Student: How does a minibinder grip helices whose alanines offer little to hold, with charged side chains all around? That is the problem at this site on a heme-binding protein from Pseudomonadota.

The target is: MDVSITQQILTWEAGQVICRTAVEKAEELGIRINVAVADKGGNLAAFLRMPEAFLHSIDIAIDKAYTAASFGFPTSDWEAIFTEEKMLEIGMPQRDRLVVFGGGIPIVIGDTTLGGIGVSGGSAEQDEICAQAGHAALEALAAS

The starting binder is: GEYRVVVVDKNNKYDIIIVDEEDLDDYAKNYKYVVVLEDLDEEDDSDEEEYIILMPDKDGEVTEIRFSVPKKR

In silico complex, binder last:
Amino acid sequence: MDVSITQQILTWEAGQVICRTAVEKAEELGIRINVAVADKGGNLAAFLRMPEAFLHSIDIAIDKAYTAASFGFPTSDWEAIFTEEKMLEIGMPQRDRLVVFGGGIPIVIGDTTLGGIGVSGGSAEQDEICAQAGHAALEALAAS
Amino acid sequence: GEYRVVVVDKNNKYDIIIVDEEDLDDYAKNYKYVVVLEDLDEEDDSDEEEYIILMPDKDGEVTEIRFSVPKKR
Repeated sequence: MDVSITQQILTWEAGQVICRTAVEKAEELGIRINVAVADKGGNLAAFLRMPEAFLHSIDIAIDKAYTAASFGFPTSDWEAIFTEEKMLEIGMPQRDRLVVFGGGIPIVIGDTTLGGIGVSGGSAEQDEICAQAGHAALEALAAS
Repeated sequence: GEYRVVVVDKNNKYDIIIVDEEDLDDYAKNYKYVVVLEDLDEEDDSDEEEYIILMPDKDGEVTEIRFSVPKKR
């Protein structure tokens, strides 16, 4: 039997591009963010903080990236999940590092999940838009 | 001119297609986002690969983000 598998790991250079692009989108929106990239193992792979971004948003951005990498869907999807399974709303937010509101998205190229992006500092919608901009930059690199 | 682009739909499915410059904004409005990879009518001898991300805002207006990375060696 095989006792191991080969997995692709996000490069730090790609993580850097993701973070810079998310910050550039945040500047366009007029907000200050923290942006984090987690790999598929949940390890922090890249991080940028805009000056004057909220201090509490540092760990929130990291935890959004972790949550999205862990579950493989946007953290904004938790609202619909709780609507259908109300008891999860009581239990899931109590889990350490679990963020159940928008601003985290999985990193997906083709059928491969490479990790997660987390953004915090604006509204949940603005945070997700910044994360999406970062993911778009990764798509460009992967398609080249 | 013509561009080679990535189009990403709301279900995160993507395709690589060739699009006329005049149609880019319409594609960006109908997709989650569009990434311009290459202008097929231009040669570029700079040290950088440039990319343009086109995303609709909440008002439906297309915004763009440009970024570049060093070319592969």

Tutor: The binder lays its strands across those helices. All structures and binding outcomes here are computed predictions, not measurements. Edited residues always belong to the binder, and their contact partners to the target.

Student: Take isoleucine 53 to arginine, methionine 55 to tryptophan and phenylalanine 67 to leucine. Ile53 touches the target's Ala136 and Ala137, Met55 its Gln132 and Ala133, and Phe67 its Val17, Ala137, Ala140 and Leu141. Does this mutant bind more or less avidly than the start?

Tutor: Less avidly, by prediction, with no reliable pose. Burying a charge among alanines may hurt, but any of the edits could be responsible.

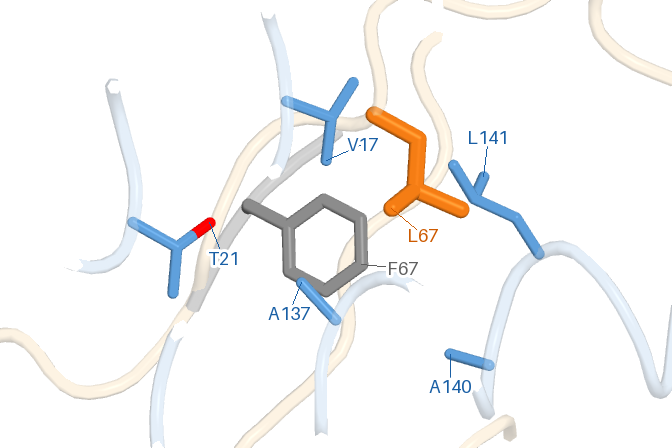
Phenylalanine 67 to leucine, overlaid on the earlier pose, with the old side chain gray, the new orange, and target Val17, Ala137, Ala140 and Leu141 blue. These views use one predicted model apiece and draw its polar contacts as dashes; the discussion ignores those that don't recur across predictions.

Student: Do valine 8 to tyrosine, lysine 32 to asparagine and isoleucine 65 to histidine improve binding? The originals respectively graze Glu139, touch Gln132 and lie against Lys25.

Tutor: No, predicted binding worsens, and placement becomes uncertain. Histidine may suit the hydrocarbon stem of target Lys25 poorly.

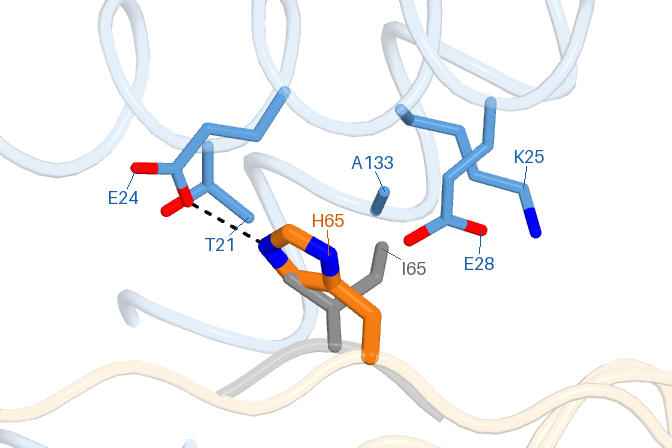
Isoleucine 65 to histidine, near target Glu24, Lys25 and Glu28.

Student: Threonine 63 hydrogen-bonds to target Lys25 and rests against Glu28. Could threonine 63 to serine weaken the interaction?

Tutor: Unlikely; it is predicted to strengthen it, making this mutant our best so far, the incumbent. Serine, a methyl group smaller, keeps the hydrogen bond but loses the Glu28 contact, which doesn't explain the gain.

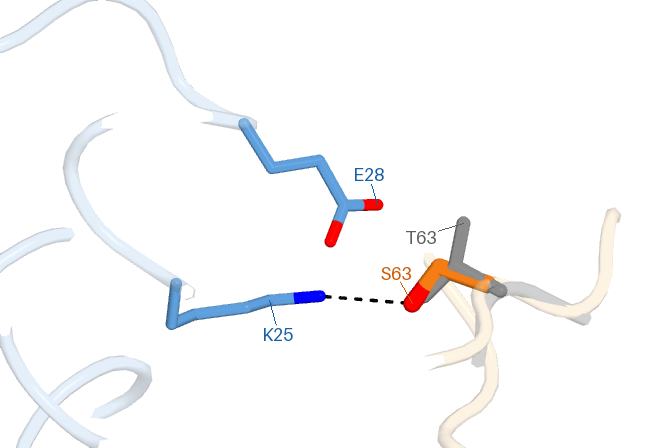
Threonine 63 to serine, beside target Lys25 and Glu28.

Student: Do isoleucine 16 to lysine, lysine 32 to alanine and leucine 37 to glutamate improve or spoil binding? Ile16 brushes target Ala143, Lys32 meets Gln132, and Leu37 covers Ala140 and Ala143.

Tutor: They are predicted to spoil it badly. No dependable pose emerges, but alanines would probably offer glutamate nothing in return for shedding its water.

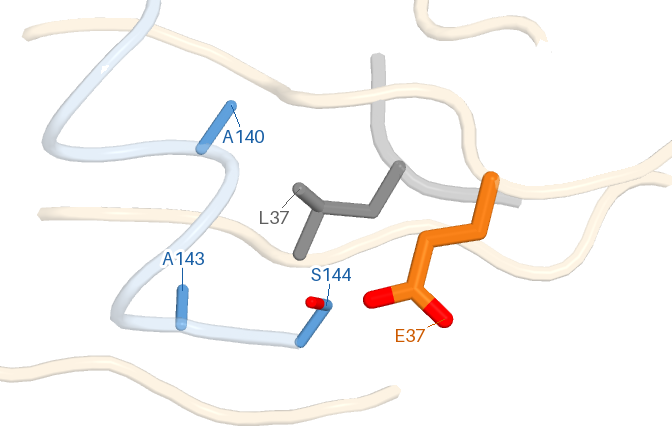
Leucine 37 to glutamate, near target Ala140, Ala143 and Ser144.

Student: On the third strand, tyrosine 33 hydrogen-bonds to target His135 and touches Ala136 and Glu139. Would you keep tyrosine 33 to tryptophan or drop it?

Tutor: Drop it; predicted binding suffers greatly, and the pose is unresolved. The larger ring may not fit, and the hydroxyl is gone.

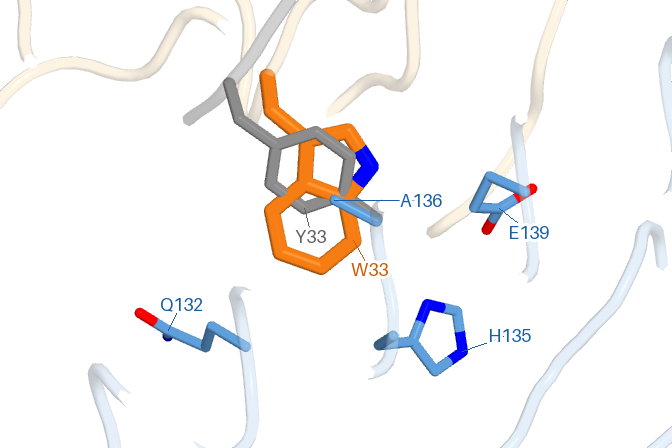
Tyrosine 33 to tryptophan, near target His135, Ala136 and Glu139.

Student: What would you expect from valine 35 to tryptophan with methionine 55 to tryptophan? The valine lies on target Ala136 and Ala140, the methionine on Gln132 and Ala133.

Tutor: Much weaker predicted binding, without a trustworthy pose. Alanines let the sheet come close, so bulky rings could prop it away.

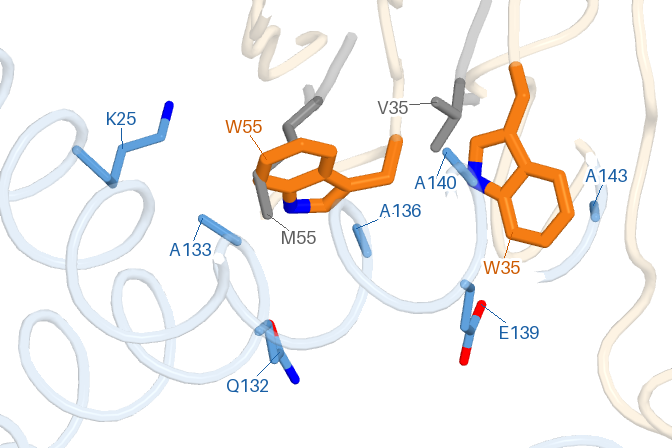
Valine 35 and methionine 55 to tryptophan, opposite target Gln132, Ala133, Ala136 and Ala140.

Student: With valine 6 to leucine and isoleucine 65 to valine, is binding more or less avid? Val6 just reaches target Ala143, and Ile65 leans on Lys25.

Tutor: Far more avid in the prediction, so both edits join the incumbent. Leu6 reaches target Glu139 and Val65 retains Lys25, although binder Leu37 leaves Ala143. Longer reach at 6 or less bulk at 65 may seat the sheet better.

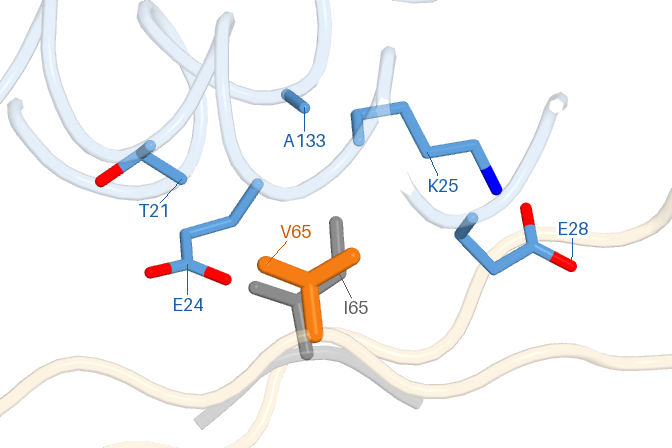
Isoleucine 65 to valine, near target Glu24, Lys25 and Glu28.

Student: Does methionine 55 to serine with serine 63 to arginine improve binding? In this incumbent, Met55 touches target Lys25, Gln132 and Ala133, while Ser63 bonds to Lys25 and touches Glu28.

Tutor: No, computed binding is far worse. Arg63 forms a salt bridge with target Glu28, but Ser55 only skims Lys25, and binder Val35 loses Ala136. Losing methionine's packing plausibly outweighs the new charge pair.

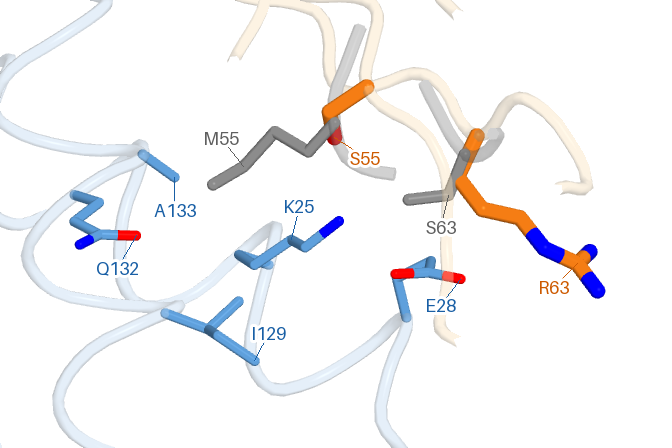
Methionine 55 to serine and serine 63 to arginine, near target Lys25, Glu28 and Ala133.

Student: Could isoleucine 16 to leucine, tyrosine 33 to asparagine and tyrosine 51 to valine weaken the interaction? Ile16 grazes target Ala143. Tyr33 covers Ala136 and now hydrogen-bonds to Glu139, while Tyr51 covers Ala140 and Leu141 and bonds to Ser144.

Tutor: Yes, severe weakening is predicted, with no settled pose. Removing both rings probably strips away too much packing surface.

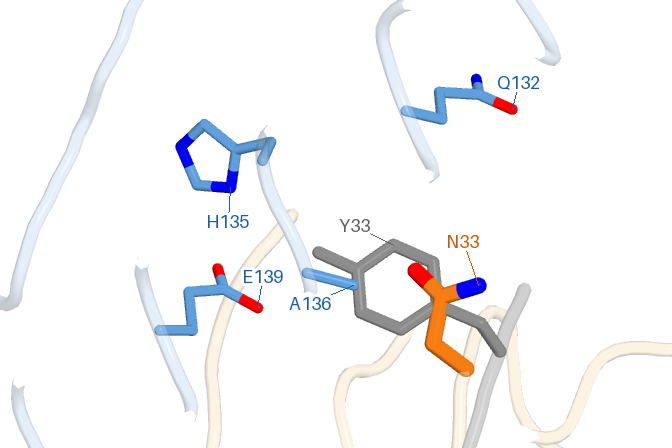
Tyrosine 33 to asparagine, near target His135, Ala136 and Glu139.

Student: Do arginine 4 to phenylalanine, lysine 58 to tyrosine and phenylalanine 67 to tryptophan help or harm? Arg4 brushes target Ala143, Lys58 reaches from a loop to salt-bridge Glu125, and Phe67 contacts Val17, Ala137 and Leu141.

Tutor: They harm modelled binding greatly and leave the pose uncertain. The lost charge pair or crowding at 67 could contribute.

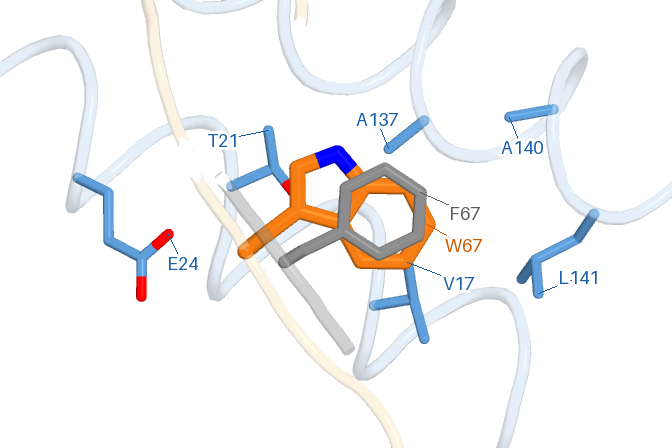
Phenylalanine 67 to tryptophan, among target Val17, Ala137 and Leu141.

Student: Would you keep tyrosine 14 to lysine, proline 56 to alanine and serine 63 to arginine? Of the originals, only Ser63 has steady partners, target Lys25 and Glu28.

Tutor: Keep them; predicted binding improves, giving a new incumbent. Lys14 salt-bridges target Glu139 and Arg63 does likewise with Glu28, while Ala56 makes no lasting contact. Binder Tyr33 loses its Glu139 hydrogen bond, and Val35 its Ala140 contact. Charge pairing may pay here because binder Met55 remains, though no edit is isolated.

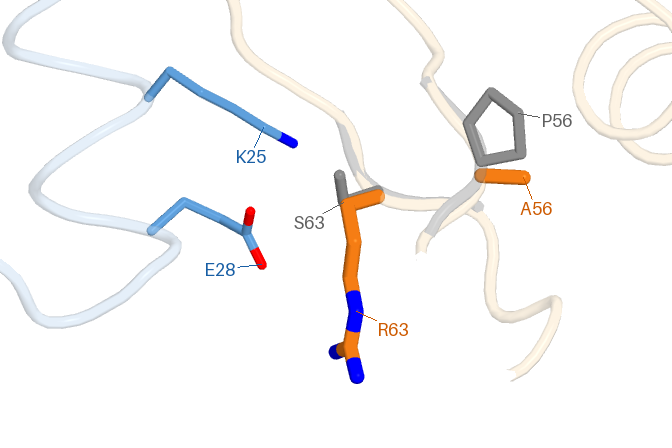
Serine 63 to arginine and proline 56 to alanine, with target Lys25 and Glu28.

Student: What should lysine 14 to phenylalanine, glutamate 64 to arginine and phenylalanine 67 to glycine do? Lys14 pairs with target Glu139, Glu64 grazes Glu28, and Phe67 has the same nonpolar partners.

Tutor: They are expected to weaken binding sharply, and no clear pose results. Giving up both a salt bridge and a packed ring is the likely cause.

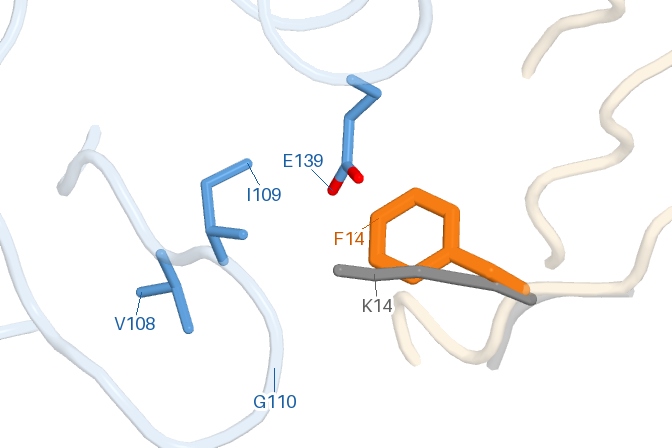
Lysine 14 to phenylalanine, overlaid on the earlier pose, near target Val108, Gly110 and Glu139.

Student: With phenylalanine 67 to tryptophan alone, replacing the ring against target Val17, Ala137 and Leu141, is binding tighter or looser?

Tutor: Far looser, as computed, with no credible placement. Tryptophan is also hydrophobic and aromatic, so its size or shape is probably the trouble.

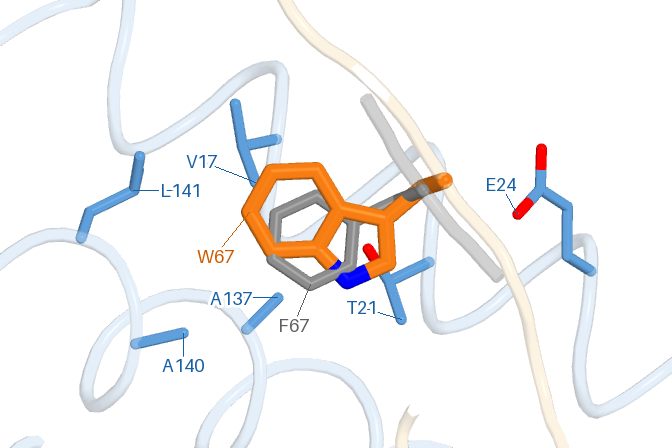
Phenylalanine 67 to tryptophan, with target Val17, Thr21, Ala137 and Leu141.

Student: Do arginine 63 to glutamine and valine 69 to tyrosine improve binding? Arg63 pairs with target Glu28, and Val69 touches Leu141.

Tutor: No, predicted binding falls steeply. Gln63 merely brushes target Lys25, which binder Met55 no longer contacts. Tyr69 reaches Val17 as well as Leu141, and binder Tyr33 and Lys58 gain contacts with His135 and Glu125. Those gains may not repay the lost salt bridge, or tyrosine may shift the sheet.

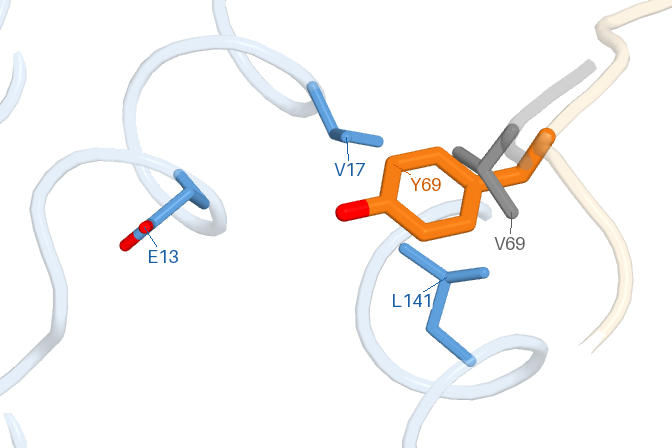
Valine 69 to tyrosine, near target Glu13, Val17 and Leu141.

Student: On the fourth strand, isoleucine 53 spans target Ala136 and Ala137. Could isoleucine 53 to valine weaken the interaction?

Tutor: Yes, the predicted loss is large. Valine reaches only Ala136. Alanine has no flexible side chain to fill a gap, which may be why one carbon matters so much.

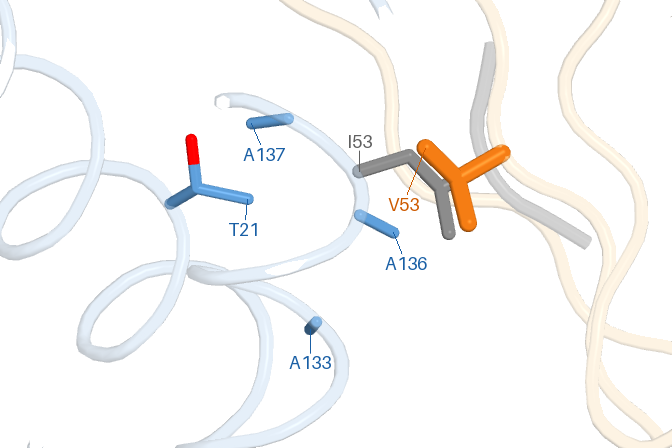
Isoleucine 53 to valine, opposite target Ala133, Ala136 and Ala137.

Student: Does tyrosine 51 to phenylalanine improve or spoil binding? The tyrosine rests on target Ala140 and hydrogen-bonds to Ser144.

Tutor: Seemingly neither, in the prediction, so the incumbent keeps tyrosine. Phenylalanine touches both partners without the hydrogen bond, suggesting that the ring matters more than the hydroxyl.

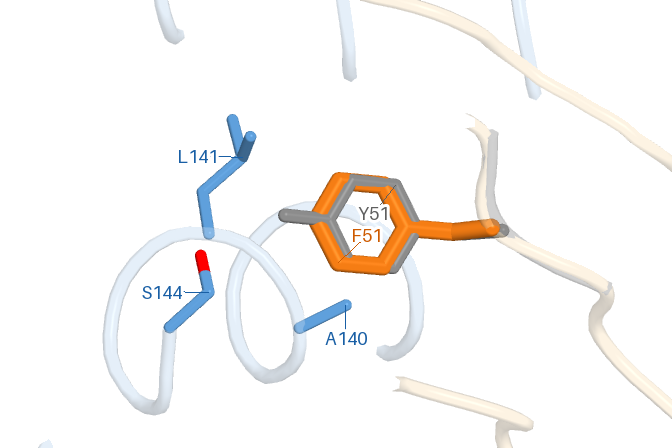
Tyrosine 51 to phenylalanine, beside target Ala140, Leu141 and Ser144.

Student: Would you keep phenylalanine 67 to isoleucine with valine 69 to glutamate? Both originals touch target Leu141, and the ring also meets Val17 and Ala137.

Tutor: Drop them; modelled binding suffers heavily. Ile67 contacts target Thr21 and Ala137, while Glu69 scarcely reaches Val17 and Leu141. That nonpolar patch is probably left poorly covered, with a charge beside it.

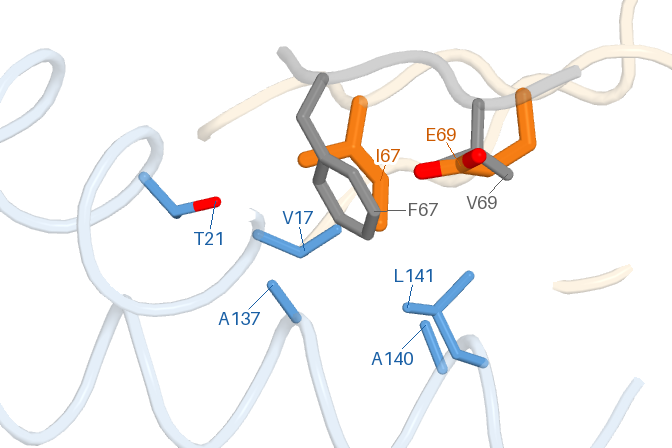
Phenylalanine 67 to isoleucine and valine 69 to glutamate, near target Val17, Thr21, Ala137 and Leu141.

Student: Which design comes out best?

Tutor: The incumbent carrying Leu6, Lys14, Ala56, Arg63 and Val65. It is predicted to bind far better than the start, with a confidently modelled interface.

Its sequence is: GEYRVLVVDKNNKKDIIIVDEEDLDDYAKNYKYVVVLEDLDEEDDSDEEEYIILMADKDGEVREVRFSVPKKR

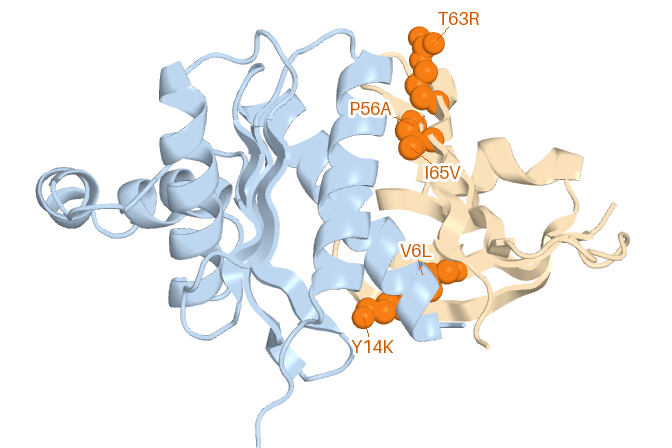
The final complex, with the target pale blue, the binder pale orange and side chains that differ from the start as orange spheres.

Student: What does this target want from a binder?

Tutor: The predictions favor a closely fitted nonpolar center. On the binder, that means isoleucine's reach at 53, over target Ala136 and Ala137, and phenylalanine at 67, against Val17, Ala137 and Leu141. Tyrosine beats tryptophan at 33, while either tyrosine or phenylalanine serves at 51.

Combined edits give less certain support to binder Met55, modest aliphatic side chains at 6, 35, 37, 65 and 69, and positive charges at 14 and 63, facing target Glu139 and Glu28. The predictions argue against tryptophan in the close-packed center, charges against the nonpolar surface, and shortening the side chains that reach the alanines.